Scientist: The target is a bacterial ABM domain-containing protein: MSIWVILKSQVKSEKYDDLMGFLEKNLPRVRSFPGCFGVSVQRSSDDRTMLFQERWLSRSHHESYLESISQNGVMEALAGFLEKPPEILYLEDVDI

The starting nanobody, numbered sequentially along its chain, is: QVQLQESGGGLVQAGGSLRLSCAASGSTFFIPAMGWYRQAPGKEREFVAAITFFGSTKYADSVKGRFTISRDNAKNTVYLQMNSLKPEDTAVYYCAVALSLRSEPGYWGQGTQVTVSS

Structure prediction before any mutation:
Amino acid sequence: MSIWVILKSQVKSEKYDDLMGFLEKNLPRVRSFPGCFGVSVQRSSDDRTMLFQERWLSRSHHESYLESISQNGVMEALAGFLEKPPEILYLEDVDI
Amino acid sequence: QVQLQESGGGLVQAGGSLRLSCAASGSTFFIPAMGWYRQAPGKEREFVAAITFFGSTKYADSVKGRFTISRDNAKNTVYLQMNSLKPEDTAVYYCAVALSLRSEPGYWGQGTQVTVSS
Repeated sequence: MSIWVILKSQVKSEKYDDLMGFLEKNLPRVRSFPGCFGVSVQRSSDDRTMLFQERWLSRSHHESYLESISQNGVMEALAGFLEKPPEILYLEDVDI
Repeated sequence: QVQLQESGGGLVQAGGSLRLSCAASGSTFFIPAMGWYRQAPGKEREFVAAITFFGSTKYADSVKGRFTISRDNAKNTVYLQMNSLKPEDTAVYYCAVALSLRSEPGYWGQGTQVTVSS
């Protein structure tokens, strides 16, 4: 059963526009990665919190994506925009 | 948020061994890199060792061959096996979390004291 992956990020002061440019370049690669069903992005009104809501075939598929970006420098580049590592949650739908 | 809890510190004679543990808890299931820093009295905090979720490691030159870092991803726990301890290894050891081996830590533990007597 496919899952939700929620990433909650704190964006460094004055880095929001640079992060948006980075994301415009890199989100298509996430959306085309094996097992990714979609990515939507939300921000807080002060631009300091950015939320990524993603749908993945499985946790293993998302972890494979994370491994890919840890090896190709994307994860290191992303760190430059963030105060801290994102919180990452793996969630299942609740039938109610 | 990530909370870090260190354990395993203590007093040991030179040449001895200790194993430090650090468990991460909180709302996150993925912790990209975990590691250890140390701070001796009157000195700046310095890097000791780190390990990624995927098993890549980095060590300070001063501990290579004596210290081994490992992690249990199911428990979000990092371990530091410290062998052949020297008095200069005496410090408060801090667990830390970062996005990569080369990134500045974003989360810190409260520290555990390691004292190596001669």

Colleague: All structures and binding outcomes here are computed predictions, not measurements.

Scientist: The first trial makes the substitutions p.Pro32Phe in CDR1 and p.Leu99Ile in CDR3. Both original residues contact target Pro85, and Leu99 also meets Met75 and Ala79. Is the binder predicted to be stickier?

Colleague: Yes, stickier, so this becomes the baseline. Phe32 reaches target Met75, Pro85, Pro86 and Ile88, while Ile99 adds Leu82 and Lys84. Together they probably cover this largely hydrophobic patch better, despite losing hydrogen bonds to target Glu87 and Arg59.

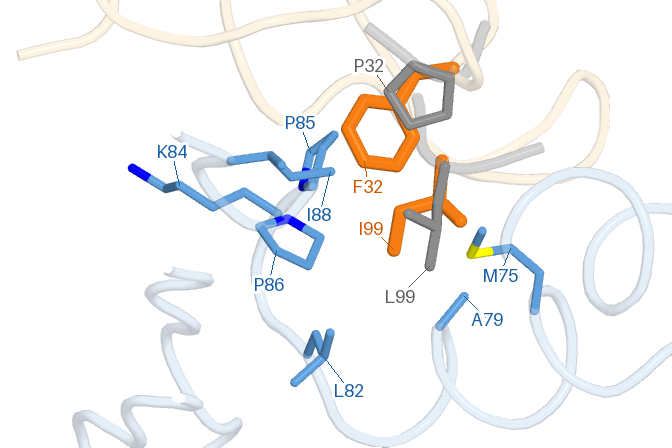
p.Leu99Ile and p.Pro32Phe near target Met75, Pro85 and Ile88, with old side chains gray, new ones orange and target residues blue. The close-ups each come from a single predicted structure, whose polar contacts are dashed; some don't hold up in repeat predictions, and the text doesn't count them.

Scientist: Next come p.Phe32Gly, p.Phe53His, p.Phe54Tyr and p.Tyr107Ile. Phe32 covers that patch, and Tyr107 lies against target Lys84 and Pro85, hydrogen-bonding to the latter's backbone. In CDR2, Phe53 has no consistent contact and Phe54 grazes target Ser70. Stronger or weaker predicted binding?

Colleague: Much weaker, with no reliable binding position. Stripping the rings from positions 32 and 107 is a plausible cause, though no substitution is isolated.

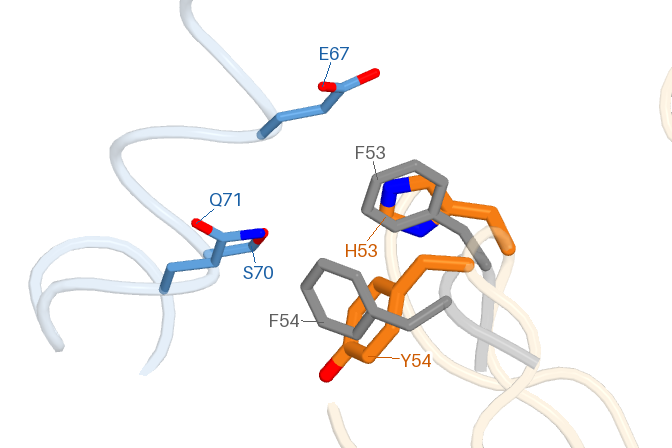
p.Phe54Tyr and p.Phe53His overlaid on the baseline's pose, near target Glu67, Ser70 and Gln71.

Scientist: Summarise the predicted effect of p.Thr28Ser, p.Phe30Arg, p.Ile99Val and p.Gly106Ala. Ile99 sits in the hydrophobic patch, Thr28 brushes target Arg59, Ile88 and Tyr90, Gly106 skims the Glu83–Pro85 loop, and Phe30 makes no lasting contact.

Colleague: Predicted binding is greatly reduced, without a dependable pose. Valine may underfill the patch, but any of these could contribute.

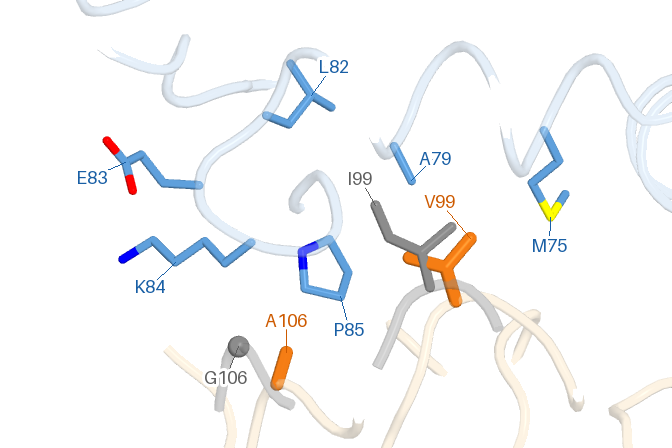
p.Ile99Val and p.Gly106Ala beside target Met75, Ala79 and Leu82–Pro85.

Scientist: Does predicted binding survive just p.Phe30Arg and p.Gly106Ala, where the old residues hardly engage the target?

Colleague: No, it weakens sharply, and placement is again uncertain. The sparse contacts don't explain it. Glycine may permit a backbone shape or close approach that alanine hinders, but the arginine could also be responsible.

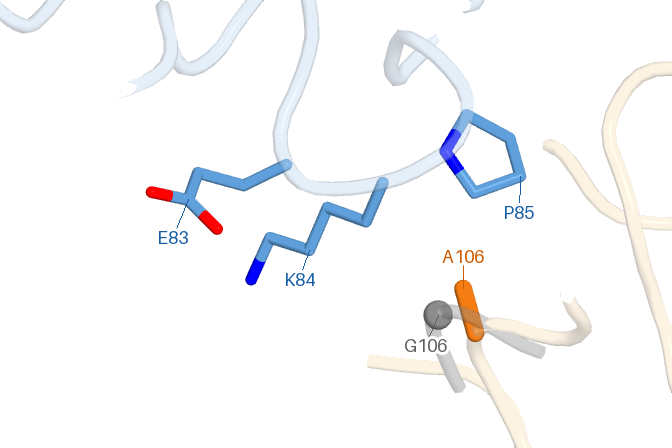
p.Gly106Ala beside target Glu83, Lys84 and Pro85.

Scientist: What would you expect from p.Val97Pro with p.Gly106Arg? Both old CDR3 residues lightly touch target Pro85.

Colleague: Much weaker binding is expected, as no convincing complex emerges. Proline could distort the base of CDR3, and arginine puts bulk and positive charge near target Lys84.

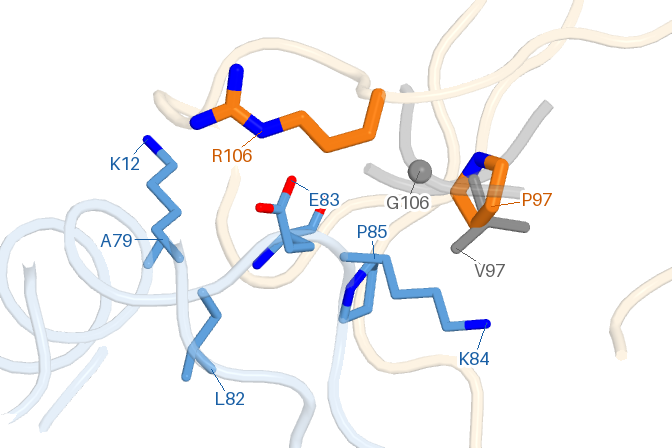
p.Gly106Arg and p.Val97Pro near target Glu83, Lys84 and Pro85.

Scientist: Does p.Phe54Trp, at the ring grazing target Ser70, make the modelled binder stickier?

Colleague: No, about equally sticky, so the baseline stays. Trp54 lies along target Leu66, Glu67 and Ser70, and binder Phe53 meets Glu63. Extra contact on this partly polar helix apparently adds little.

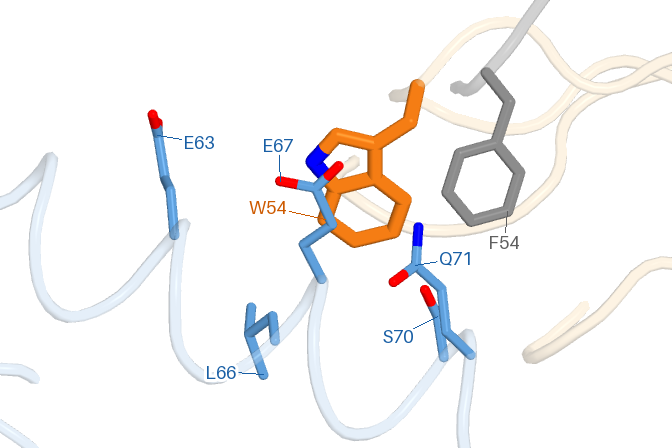
p.Phe54Trp beside target Leu66, Glu67 and Ser70.

Scientist: Ser100 in CDR3 hydrogen-bonds to target Glu76. Is predicted binding stronger or weaker with p.Ser100Tyr?

Colleague: Weaker. Tyr100 rests against Glu76, but the hydrogen bond disappears. A small hydroxyl-bearing side chain seems to suit that carboxylate better than a large ring.

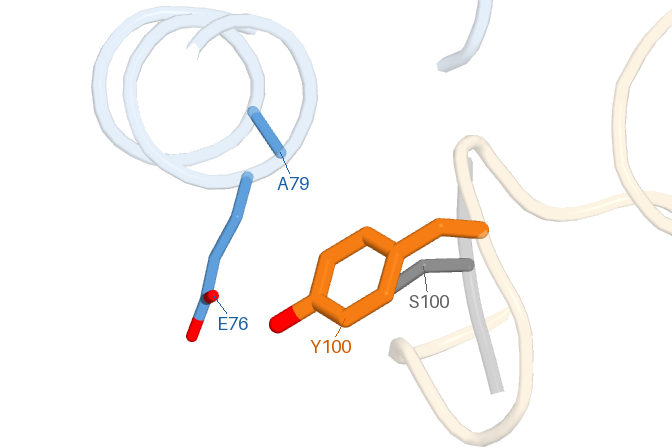
p.Ser100Tyr near target Glu76 and Ala79.

Scientist: How would you sum up p.Thr28Asp with p.Phe53Gly? Thr28 only brushes target Arg59, Ile88 and Tyr90, and Phe53 has no regular partner.

Colleague: Enhanced predicted binding, and a new baseline. Asp28 forms a salt bridge with target Arg59, a backbone-to-backbone hydrogen bond with Ile88 and a contact with Tyr90. Gly53 remains unengaged. Charge pairing is the likelier explanation, although removing the ring may matter too.

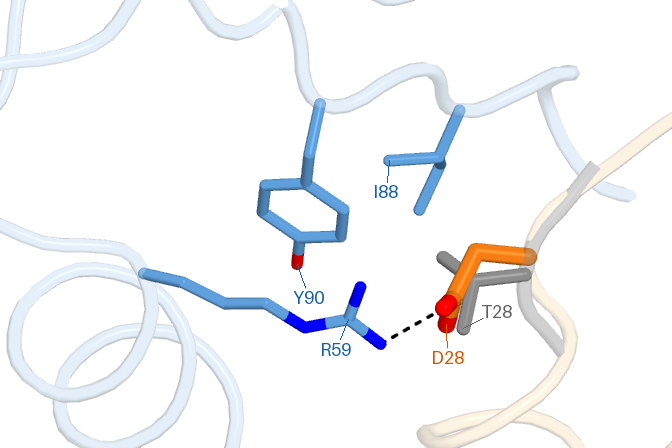
p.Thr28Asp with target Arg59, Ile88 and Tyr90.

Scientist: Ile31 in CDR1 contacts target Leu66, Ser70 and Met75. Does modelled binding survive p.Ile31Pro intact?

Colleague: Yes, and it improves, so proline is carried forward. Pro31 keeps Leu66 and Met75 and trades polar Ser70 for hydrophobic Ile88. Its ring probably fits that surface better and may stiffen the loop.

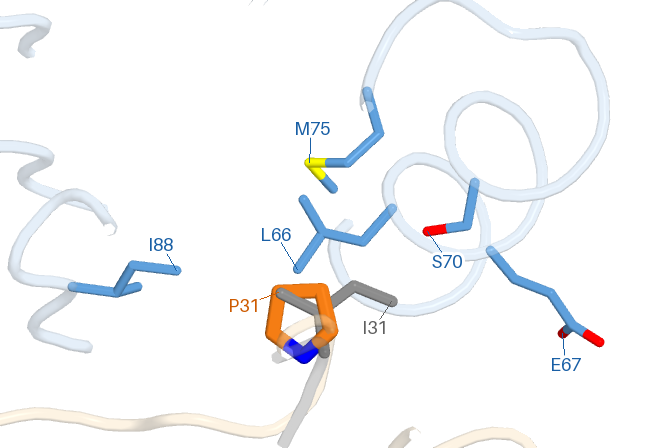
p.Ile31Pro among target Leu66, Ser70, Met75 and Ile88.

Scientist: What should p.Ser103Lys and p.Tyr107Leu do? Ser103 in CDR3 skims target Ala79, and Tyr107 has its hydrogen bond to the Pro85 backbone.

Colleague: They are expected to weaken binding greatly. Lys103 meets Ala79 and Leu107 still contacts Lys84 and Pro85, but the hydrogen bond goes, and binder Ile99 loses target Leu82. Tyrosine may help seat CDR3, though the lysine could share the blame.

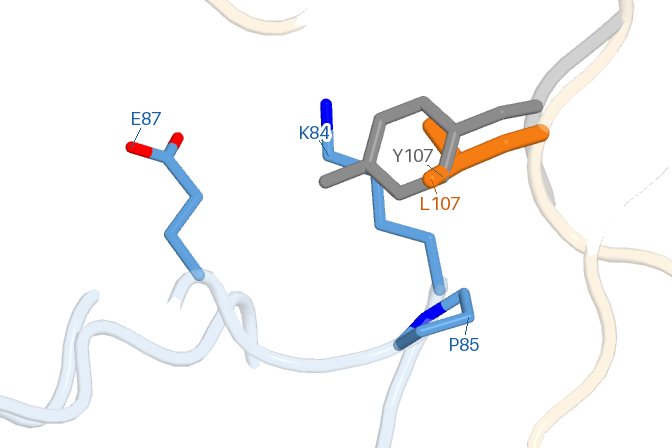
p.Tyr107Leu beside target Lys84, Pro85 and Glu87.

Scientist: Take p.Ile99Val with p.Gly106Gln. Ile99 spans target Met75, Ala79, Leu82, Lys84 and Pro85, while Gly106 just borders the loop. Stickier in the prediction?

Colleague: No, far less sticky. Val99 retains only Ala79, Gln106 leans on Pro85, and binder Arg102 loses target Glu76. Either a shorter side chain at 99 or added bulk at 106 could unseat CDR3.

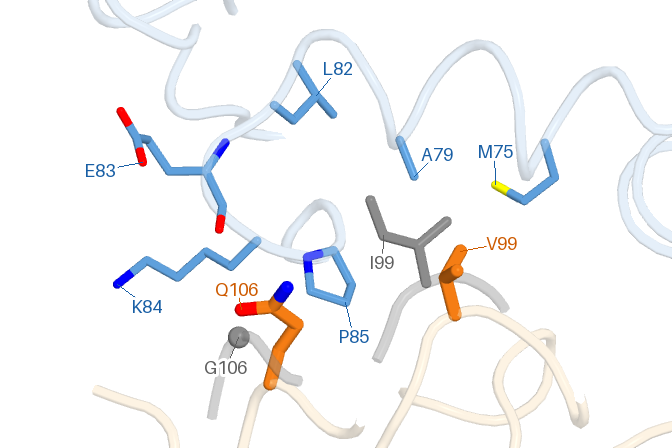
p.Ile99Val and p.Gly106Gln near target Met75, Ala79, Leu82 and Pro85.

Scientist: Now p.Phe30Arg, p.Pro31Thr, p.Ile99Ala and p.Gly106Pro. In this baseline Phe30 contacts target Glu63, Pro31 and Ile99 cover the hydrophobic patch, and Gly106 borders the loop. Is the forecast stronger or weaker?

Colleague: Far weaker, with no trustworthy pose. Threonine and alanine offer less hydrophobic surface and proline restricts the backbone, but their effects can't be separated from each other or the arginine's.

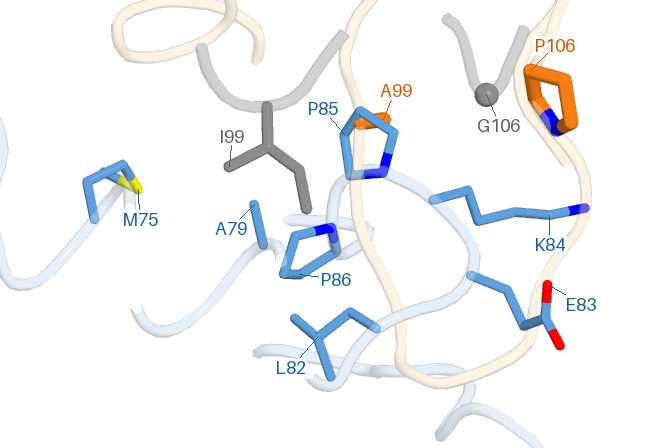
p.Ile99Ala and p.Gly106Pro overlaid on the baseline's pose, near target Met75, Ala79 and Leu82–Pro86.

Scientist: Summarise the prediction for p.Pro31Leu, p.Arg102Glu, p.Ser103Gly and p.Tyr107Phe. Pro31 meets target Leu66, Met75 and Ile88, Arg102 meets Glu76, Ser103 brushes Ala79, and Tyr107 bonds to Pro85.

Colleague: Modelled binding is strongly reduced. Leu31 keeps only Leu66, Glu102 and Gly103 make no stable contact, and Phe107 lacks the hydroxyl for the hydrogen bond. Target Glu76 may also repel Glu102, so several losses probably add up.

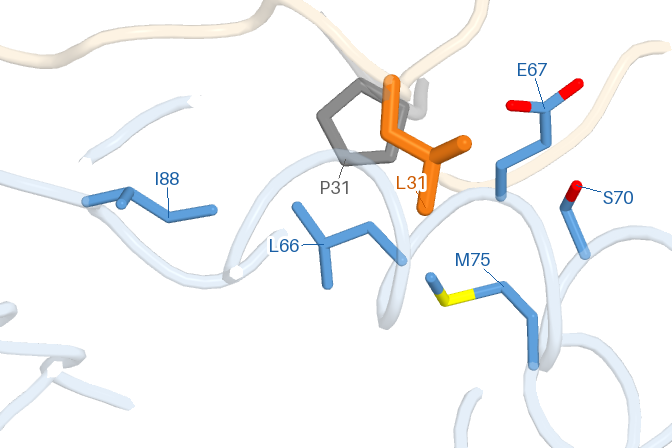
p.Pro31Leu near target Leu66, Met75 and Ile88.

Scientist: Asp28 pairs with target Arg59, and Ala98 in CDR3 grazes Pro85. Does predicted binding hold with p.Asp28Phe and p.Ala98Gln?

Colleague: No, it weakens. Phe28 contacts target Arg59, Glu63, Ile88 and Tyr90, but the salt bridge and backbone hydrogen bond vanish, and neighbouring CDR1 residues lose contacts. Gln98 remains peripheral. The ring seems a poor exchange for those polar interactions, though it isn't tested alone.

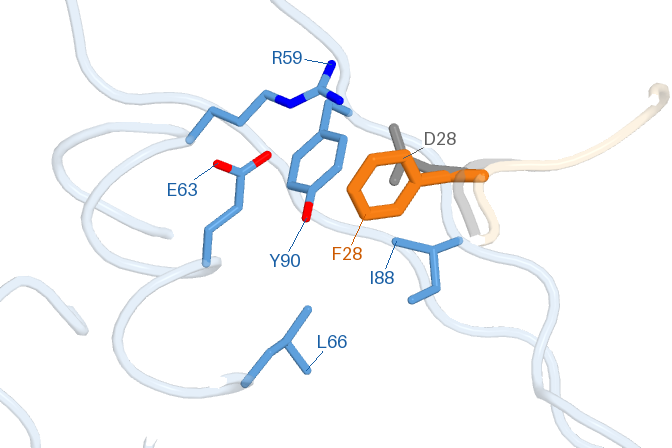
p.Asp28Phe among target Arg59, Glu63, Ile88 and Tyr90.

Scientist: What do you expect from p.Phe30Arg alone, replacing the ring against target Glu63?

Colleague: Weaker binding is predicted. Arg30 gains a salt bridge with Glu63 but sits near target Arg59, and binder Pro31 loses Met75. Repulsion between the arginines may outweigh the gain. The drop is smaller than in the combinations containing p.Phe30Arg, suggesting their other substitutions also hurt, although some used an earlier baseline.

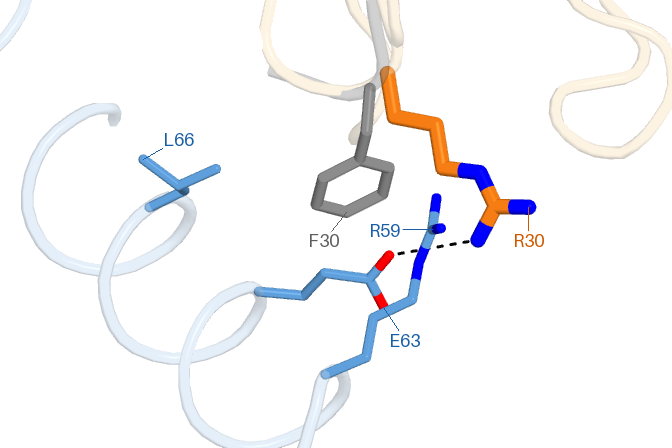
p.Phe30Arg near target Arg59, Glu63 and Leu66.

Scientist: Consider p.Asp28Glu, p.Phe30Met, p.Phe32Tyr and p.Arg102Asn. The old residues meet target Arg59, Glu63, the Pro85–Pro86–Ile88 surface and Glu76, respectively. Is the variant predicted to be stickier?

Colleague: Yes, stickier, and it becomes the baseline. Glu28 preserves the salt bridge and backbone bond, and Met30 adds target Leu66. Tyr32 keeps the ring's contacts and hydrogen-bonds to the Pro86 backbone. Asn102 hydrogen-bonds to Glu76, while binder Ser100 stops doing so. Added polar and hydrophobic contacts plausibly both help, but no single substitution can take the credit.

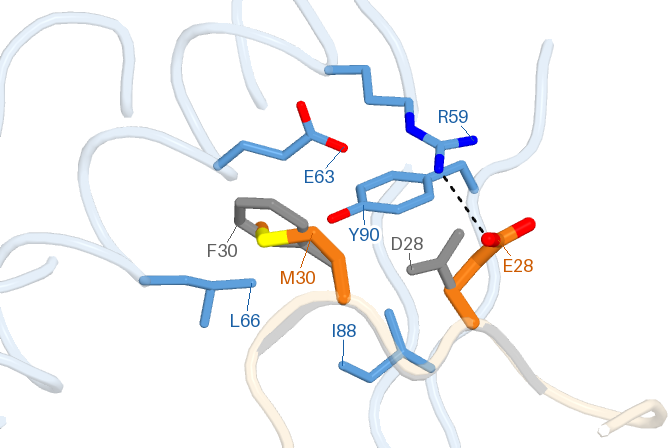
p.Asp28Glu and p.Phe30Met near target Arg59, Glu63, Leu66 and Ile88.

Scientist: Gly26 in CDR1 skims target Glu87, and Tyr32 lies on Pro85, Pro86 and Ile88. Stronger or weaker predicted binding with p.Gly26Leu and p.Tyr32Arg?

Colleague: Much weaker, and the binder has no well-defined placement. Arginine would bring charge into a hydrophobic site, while leucine might strain the start of CDR1.

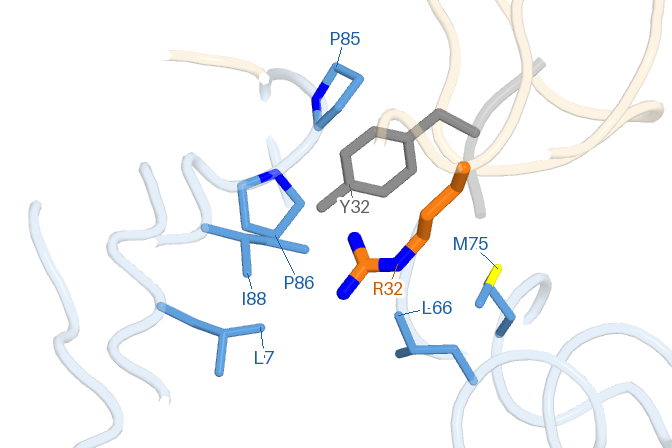
p.Tyr32Arg near target Met75, Pro85, Pro86 and Ile88.

Scientist: What is the computed consequence of p.Pro31Ser, p.Tyr32Arg, p.Phe54Tyr and p.Ser103Gly? Pro31 and Tyr32 cover the patch, Phe54 now rests on target Leu66, Glu67 and Ser70, and Ser103 brushes Ala79.

Colleague: Predicted binding is severely reduced, with no credible pose. Polar replacements at 31 and 32 are the likeliest culprits, though the other substitutions remain unresolved.

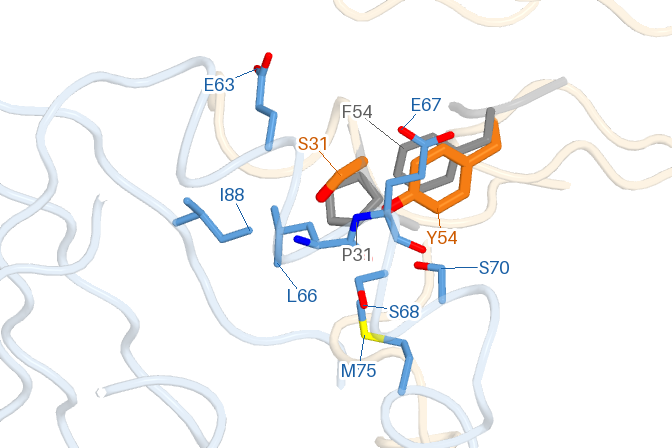
p.Phe54Tyr and p.Pro31Ser overlaid on the baseline's pose, near target Leu66, Glu67, Ser70 and Met75.

Scientist: Does modelled binding survive p.Ala98Gly with p.Tyr107His? Ala98 grazes target Pro85, and Tyr107 hydrogen-bonds to its backbone.

Colleague: No, it weakens. Gly98 still only grazes Pro85. His107 keeps contact with Lys84 and Pro85 but loses the hydrogen bond, as leucine and phenylalanine do. That points to tyrosine's hydroxyl, although position 107 never changes alone.

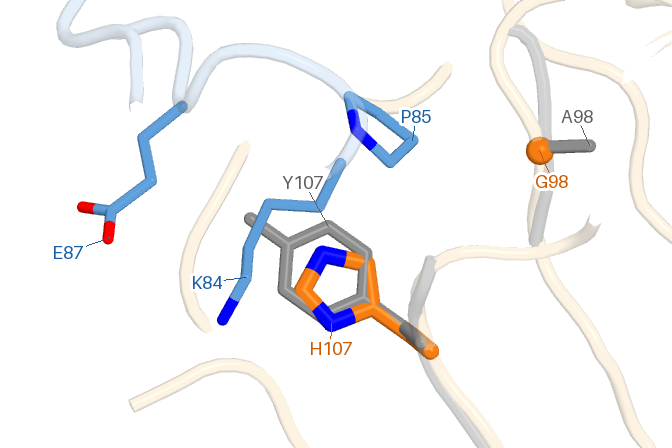
p.Tyr107His and p.Ala98Gly near target Lys84, Pro85 and Glu87.

Scientist: Which design comes out best overall?

Colleague: The baseline carrying p.Thr28Glu, p.Phe30Met, p.Ile31Pro, p.Pro32Tyr, p.Phe53Gly, p.Leu99Ile and p.Arg102Asn relative to the start. It is predicted to bind far better, with a confidently modelled interface: QVQLQESGGGLVQAGGSLRLSCAASGSEFMPYAMGWYRQAPGKEREFVAAITGFGSTKYADSVKGRFTISRDNAKNTVYLQMNSLKPEDTAVYYCAVAISLNSEPGYWGQGTQVTVSS

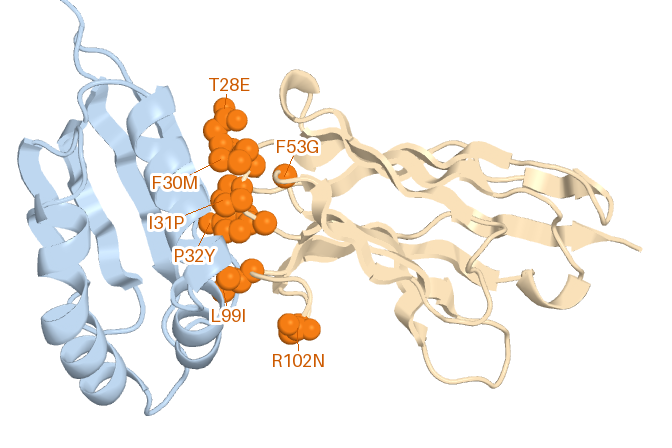
The final complex, with the target pale blue, the binder pale orange and side chains differing from the start as orange spheres.

Scientist: So what does this target want from a binder?

Colleague: The predictions favor covering its hydrophobic surface, around Leu66, Met75, Ala79, Leu82, Pro85 and Ile88, with binder Pro31, an aromatic ring at 32 and Ile99, flanked by Met30 and Phe54. Around that, they favor an acidic residue at 28 for target Arg59, compact polar residues at 100 and 102 for Glu76, and tyrosines at 32 and 107 to hydrogen-bond with the Pro86 and Pro85 backbone.

They disfavor arginine at 30 and a bulky ring at 100. On evidence from combined substitutions only, they also disfavor charge at 32, shrinking Ile99, and replacing Gly106 or Tyr107.